Biochemist: The target is an antitoxin Xre/MbcA/ParS-like toxin-binding domain-containing protein from Azospirillaceae.

Target sequence: MQVQEIVNVMGGRATFGRTVATPMDLQRRIGEGVAVDALDRVARHVYADPAARRILMNRIVPEGTLKRRLREGRLTPAEGERTARVANVIAHAEYVWRNVEDARQWLTTPHPEFADRAPIEVAVDEFGARHVEDILDAILHGLPA

Starting minibinder: MNVEEVKIIYEIMAERLKGRNEKILKELEENYEKLEKAEDEETKYRYFLKTASTILDGMYAGKVYDEMQEEARRRAQ

Structure prediction before any mutation:
């Protein structure tokens, strides 16, 4: 996905404090430590329910560590990378579906393609995210993956 | 969007799902009906994607992907 779409899912200027326009800009901000708010913004992009949001956040940053990050205000580079990976999958789904609610429903519904897990659950892992994107491309182009 | 190709694939998948996965079959039939009856481009796009997504669900659930590709070629001849 284009960097701007990823950045928008992560909270845009509210999260980054500046324009992030290129892949290298985003990589630099992740390396410096993205505001922990990006994690919440990504979760809010998918779930209205606070409990579901917390579950997604915990797939990226486990609960004990998440509490510490909330006090510190920043994600580690690795946590920021995982957050951006999930944001990219969300942006890709929104691009394919052209409808935010349809994208959210697909992302949060278990599918056999992902061993009866929701795409958003699988997207935290690098290879899982690749598989989710391959399925999205297959849907967009009318089958098959 | 290739409606004729999707129709062929839909018919094959619907037949394969009968008696094997009625939940996916029902969803597939509902999505395809809405695609077939769509009158505007936005609705056509929406239900083309929902139909494609449900077909993929069926393929992975049934492990019938190779069989469907072979059958689709035969029907198109």
């Amino acid at each position: 996905m284009q960097v701007q779409e990823i950045v928008n899912v992560m909270g845009g200027r509210a999260t980054f404090g500046r324009t992030v326009a290129t892949p290298m800009d985003l990589q630099r901000r992740i390396g410096e430590g993205v505001a922990v708010d990006a994690l919440d913004r990504v979760a809010r992009h998918v779930y209205a329910d606070p409990a579901a949001r917390r579950i997604l956040m915990n797939r990226i940053v486990p609960e004990g560590t998440l509490k510490r990050r909330l006090r510190e205000g920043r994600l580690t580079p690795a946590e920021g990378e995982r957050t951006a990976r999930v944001a990219n999958v969300i942006a890709h789904a929104e691009y394919v579906w052209r409808n935010v609610e349809d994208a959210r429903q697909w992302l949060t519904t278990p599918h056999p393609e992902f061993a009866d897990r929701a795409p958003i659950e699988v997207a935290v892992d690098e290879f899982g995210a690749r598989h989710v994107e391959d399925i999205l491309d297959a849907i967009l182009h009318g089958l098959p993956a | 969007m290739n409606v004729e190709e999707v129709k062929i694939i839909y018919e094959i998948m619907a037949e394969r799902l009968k008696g094997r996965n009625e939940k996916i079959l029902k969803e597939l039939e509902e999505n395809y009906e809405k695609l077939e009856k769509a009158e505007d481009e936005e609705t056509k796009y929406r239900y083309f994607l929902k139909t494609a997504s449900t077909i993929l669900d069926g393929m992975y659930a049934g492990k019938v992907y190779d069989e469907m590709q072979e059958e689709a070629r035969r029907r198109a001849q």

Structural biologist: Every structure here is computed, and every gain, loss or neutral effect is an estimate rather than a measurement.

Biochemist: What does Ala61→Glu do in the binder's third helix?

Structural biologist: Ala61 rests against the target's Pro112. The substitution is predicted to be harmless but brings no gain, so alanine stays. Glutamate keeps that contact, and its proximity to the target's similarly charged Asp116 seems tolerated.

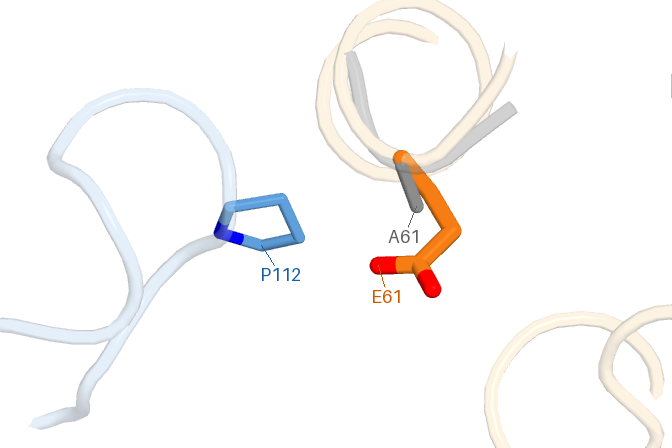
Ala61→Glu beside Pro112, with the old side chain gray, the new one orange and the target blue. Here and below, any dashes link polar atoms that lie close in one sampled model; only those that persist from model to model count as bonds in the text.

Biochemist: And Tyr60→Asn, next door?

Structural biologist: Tyr60 lies against the target's Pro112, Glu113 and Ile135. The variant underperforms badly in silico and is dropped. Asparagine no longer reaches Ile135, and binder Leu56 loses target Ala138. A short polar side chain probably cannot cover this partly hydrophobic surface as the ring does.

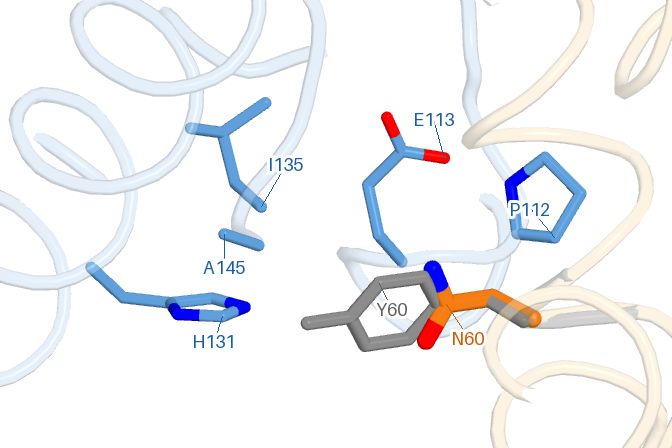
Tyr60→Asn with target Pro112, Glu113, His131 and Ile135.

Biochemist: How about Arg46→Lys/Ser53→Asp, in the same helix?

Structural biologist: Arg46 forms a salt bridge with target Asp102, while Ser53 touches target Trp97 and Ile139 and hydrogen-bonds to Trp106. The pair is predicted to bind much more weakly, so neither is kept. Lysine preserves the bridge and aspartate the hydrogen bond, but position 53 loses Trp97, and binder Lys50 loses its own bridge to Asp102. Placing a charge among hydrophobic residues may be the cost, though neither substitution is tested alone.

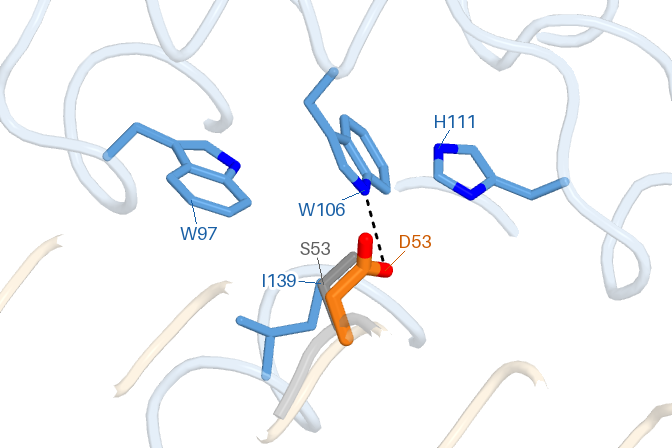
Ser53→Asp among target Trp97, Trp106, His111 and Ile139.

Biochemist: What happens with Glu5→Asn in the first helix?

Structural biologist: Glu5 has no lasting contact with the target. This step comes out ahead in the prediction and becomes the parent sequence for further substitutions. Asn5 hydrogen-bonds to the backbone of target Gly142, while binder Val6 gains Gly142 and binder Ala52 gains target Ile139. Unlike glutamate, the amide can donate hydrogen bonds, which probably helps secure the target's C-terminal tail.

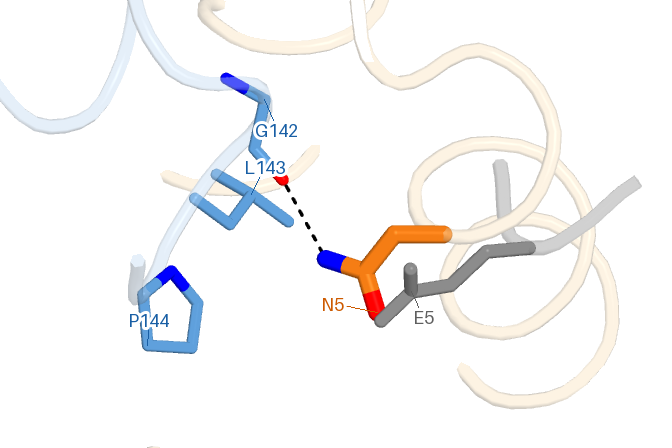
Glu5→Asn beside target Gly142, Leu143 and Pro144.

Biochemist: And Ile9→Tyr/Ala61→Ile?

Structural biologist: Ile9, in the first helix, touches target Leu143, and Ala61 touches target Pro112. The variant outperforms the parent sequence in silico, and both substitutions carry forward. Tyr9 keeps Leu143, reaches target Pro144 and hydrogen-bonds to its backbone, as Asn5 now does too. Ile61 stays on Pro112. A fuller grip on the tail is a plausible reason, but the credit belongs to the pair.

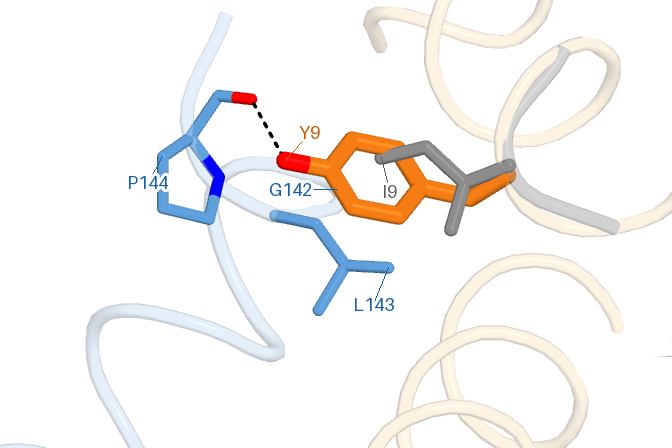
Ile9→Tyr with target Gly142, Leu143 and Pro144.

Biochemist: What about Arg46→Tyr/Tyr60→Phe?

Structural biologist: Arg46 pairs with target Asp102, and Tyr60 now contacts target Pro112, Glu113, His131 and Ile135. This step falls far behind in the prediction and is discarded. The variant cannot be placed reliably on the target, so contacts cannot tell us whether the lost charge, the lost hydroxyl or the added ring matters.

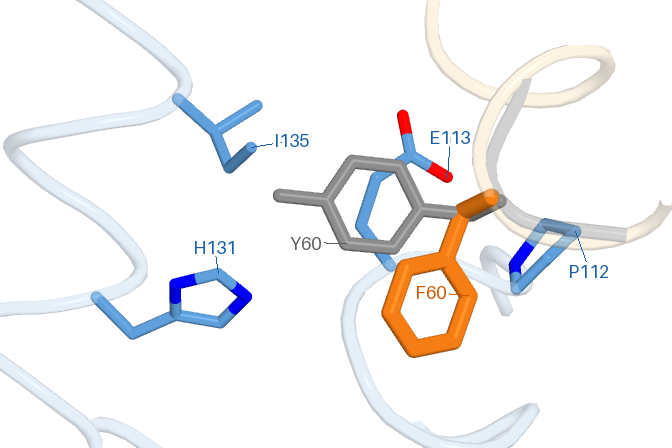
Tyr60→Phe, overlaid on the parent sequence's pose, near target Pro112, Glu113, His131 and Ile135.

Biochemist: How does Tyr9→Ile/Lys50→Phe fare?

Structural biologist: Tyr9 holds target Leu143 and Pro144, and Lys50, in the third helix, leans on target Trp97. The combination is predicted to be very harmful and is not kept. Phe50 touches Trp97 and target Asp102, but Ile9 reaches only Leu143, and the hydrogen bonds from binder positions 5 and 9 to Pro144 disappear. That suggests a looser tail, although Phe50 may contribute to the loss.

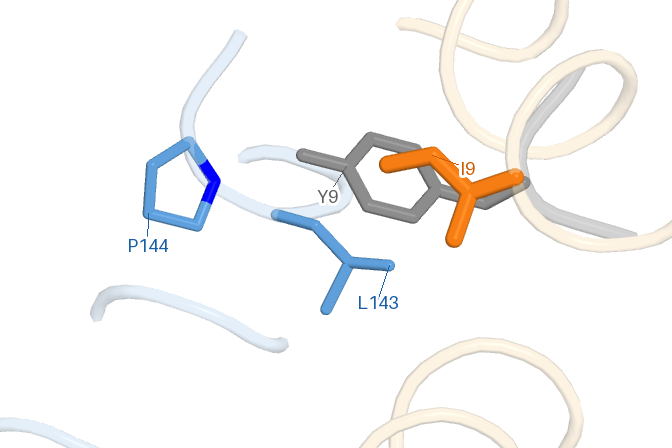
Tyr9→Ile beside target Leu143 and Pro144.

Biochemist: And Asp57→His/Gln69→Val?

Structural biologist: Asp57, in the third helix, hydrogen-bonds to target His111 and touches Pro112, but sits near the target's negative Glu113. Gln69, in the fourth, touches target Pro144. This variant is predicted to bind more tightly and becomes the parent sequence. His57 keeps the hydrogen bond and nestles against His111, Pro112 and Glu113. Val69 retains Pro144, and binder Arg73 gains target Ala145. Relief of charge repulsion may help, though the two effects are not separated.

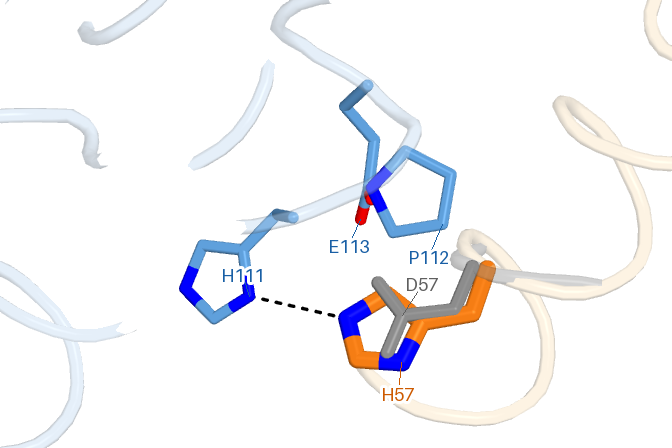
Asp57→His against target His111, Pro112 and Glu113.

Biochemist: What comes of Leu56→Asn/Tyr60→Arg?

Structural biologist: Leu56, in the third helix, contacts target Glu113, Ile139 and Leu143, while Tyr60 spans target Pro112, Glu113, His131 and Ile135. The pair underperforms severely in silico, leaving the parent sequence unchanged. Asn56 only grazes the target, and Arg60 keeps just Glu113. Polar replacements apparently give up too much hydrophobic packing.

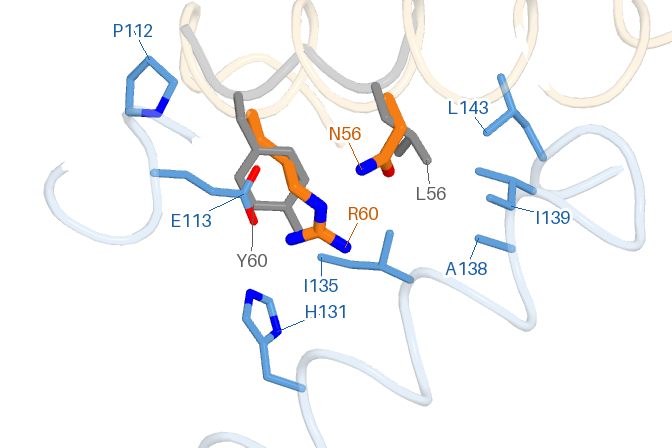
Leu56→Asn/Tyr60→Arg with target residues including Glu113, Ile135, Ile139 and Leu143.

Biochemist: And Tyr9→Leu/Phe48→Gln?

Structural biologist: Both old residues meet the target's tail, Tyr9 at Leu143 and Pro144, and third-helix Phe48 at Gly142. The variant is predicted to bind far more weakly and is set aside. Leu9 keeps only Leu143, and Gln48 makes no persistent contact. Either loss could leave the tail less well supported.

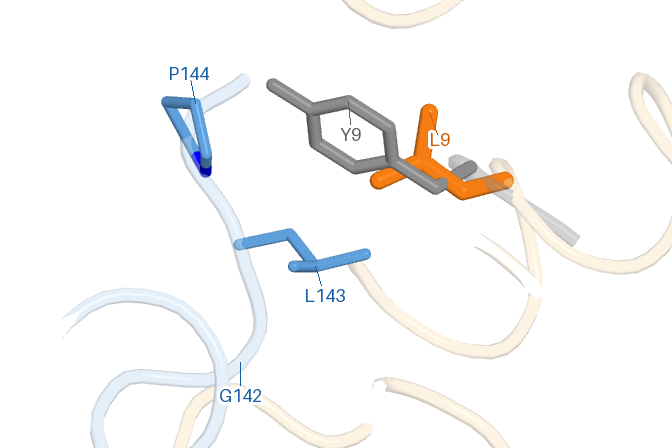
Tyr9→Leu near target Gly142, Leu143 and Pro144.

Biochemist: What does Tyr45→Phe/Val64→Thr do?

Structural biologist: Tyr45, in the third helix, hydrogen-bonds to the target's Arg98 and Val96 backbone. Val64, in the fourth, has no stable target contact. The prediction comes out about level, so the parent sequence stands. Phe45 loses those bonds but still lies against Arg98, and Thr64 remains unengaged. The hydroxyl looks dispensable, though new contacts elsewhere, such as binder Phe48 with target His141, may compensate.

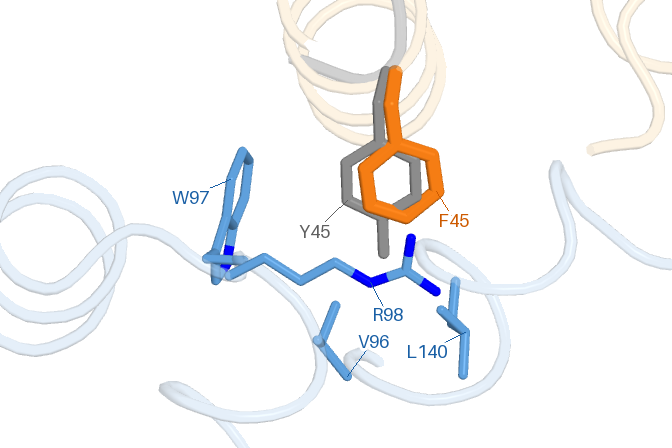
Tyr45→Phe with target Val96, Trp97, Arg98 and Leu140.

Biochemist: How about Tyr9→Trp/Leu56→Phe?

Structural biologist: Tyr9 engages target Leu143 and Pro144, and Leu56 meets target Glu113, Ile139 and Leu143. Together the substitutions are predicted to be strongly harmful, and both are dropped. Trp9 preserves tyrosine's contacts and Phe56 adds target Ile135 and Ala138, so local contacts explain little. Binder Asn5 and Arg73 both lose packing against target Ala145, hinting that extra bulk shifts the tail.

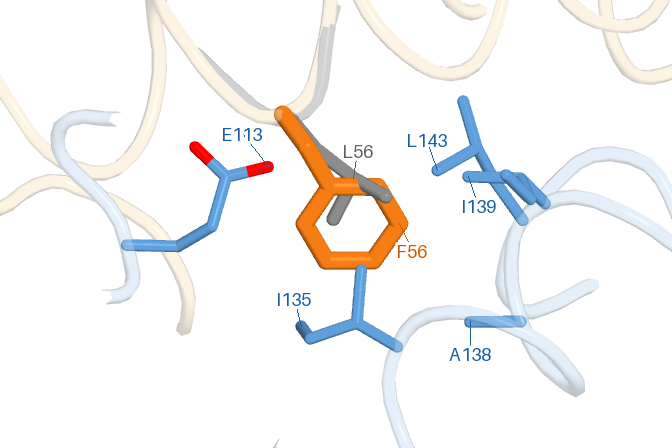
Leu56→Phe among target Glu113, Ile135, Ala138, Ile139 and Leu143.

Biochemist: And Arg46→Ile alone?

Structural biologist: Arg46 makes the salt bridge to target Asp102. Replacing it is predicted to be harmless, with no advantage, so arginine remains. Isoleucine merely brushes target Trp97 and Asp102, suggesting that the bridge adds little.

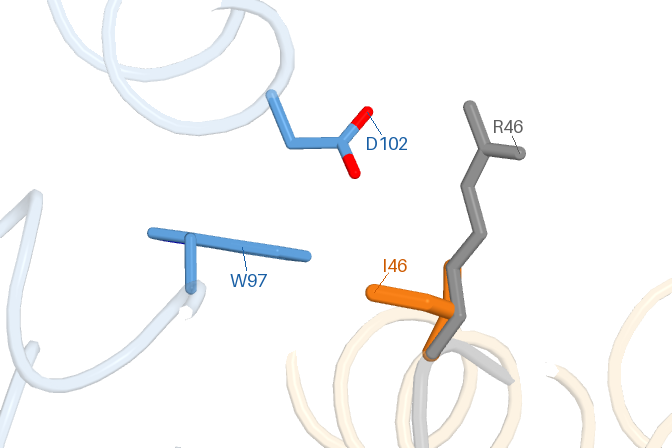
Arg46→Ile beside target Trp97 and Asp102.

Biochemist: What happens with Ile55→Tyr/Leu56→Met?

Structural biologist: These third-helix neighbors both touch target Leu143, with Leu56 also on Glu113 and Ile139. The variant comes out far behind in the prediction and is not retained. Tyr55 adds a hydrogen bond to the backbone of target Gly142, and Met56 trades Ile139 for target Ile135 and Ala138. However, binder Asn5, Val6 and Ala52 lose tail contacts, perhaps through crowding.

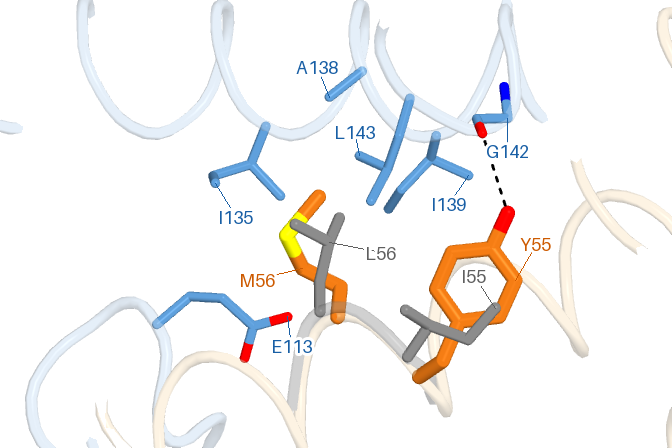
Ile55→Tyr/Leu56→Met with target residues including Ile135, Ile139, Gly142 and Leu143.

Biochemist: And Ile55→Phe by itself?

Structural biologist: Ile55 sits against target Leu143. This step is predicted to bind much more weakly, so isoleucine stays. Phenylalanine still touches Leu143, but binder Asn5 loses its hydrogen bonds to the target backbone from Gly142 to Pro144. The ring probably pushes the tail out of alignment with the first helix.

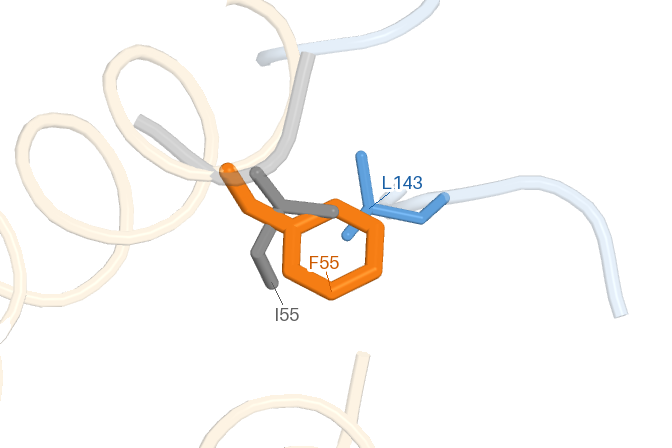
Ile55→Phe against target Leu143.

Biochemist: What about Leu49→Val/His57→Asn?

Structural biologist: Leu49, in the third helix, contacts target Val96, Trp97 and Ile139, and His57 lies along the target loop from His111 to Glu113. The pair performs about the same in silico and is not adopted. Val49 gives up Val96, while Asn57 loses His111 but keeps Pro112 and hydrogen-bonds to Glu113. The gains and losses may balance.

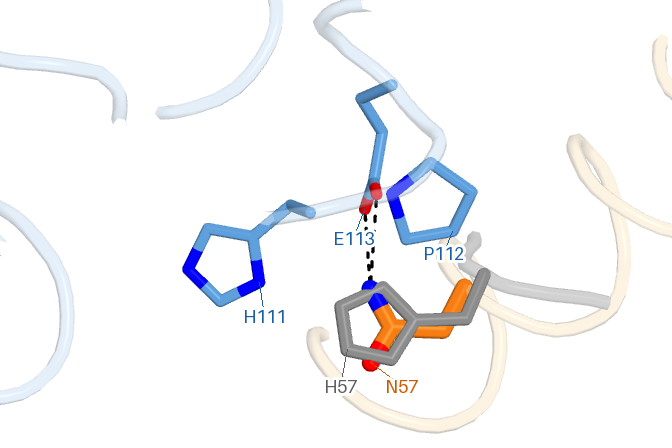
His57→Asn beside target His111, Pro112 and Glu113.

Biochemist: Which design is best overall?

Structural biologist: The one carrying Glu5→Asn/Ile9→Tyr/Asp57→His/Ala61→Ile/Gln69→Val. It far outperforms the start in silico, with a confidently modelled interface.

Its sequence is: MNVENVKIYYEIMAERLKGRNEKILKELEENYEKLEKAEDEETKYRYFLKTASTILHGMYIGKVYDEMVEEARRRAQ

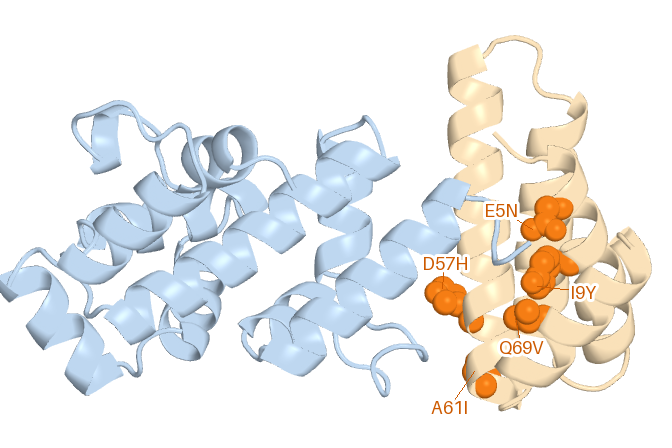
The final complex, with the target pale blue, the binder pale orange and side chains that differ from the start as orange spheres.

Biochemist: So what does this target want from a binder?

Structural biologist: The predictions favor a close hold on its tail, Gly142 to Ala145. On the binder, that means an amide at position 5 to hydrogen-bond to the tail's backbone, tyrosine at 9 for packing and hydrogen bonding, and aliphatic Ile55 and Leu56 around target Leu143. The evidence for 9 and 56 comes only from paired substitutions.

They also favor aromatic Tyr60 between the target's Pro112 loop and Ile135, and apparently a neutral hydrogen-bonding residue at binder position 57. Binder Phe48 and Leu49 supply further hydrophobic contact, while positions 45, 46, 49 and 61 tolerate some variation.

The predictions argue against a ring at binder position 55 or a short polar residue at 60. Less certainly, they disfavor aspartate at 53, aliphatic residues at 9 and replacing Leu56. Extra local contacts seem a poor trade when they loosen the hold on the tail.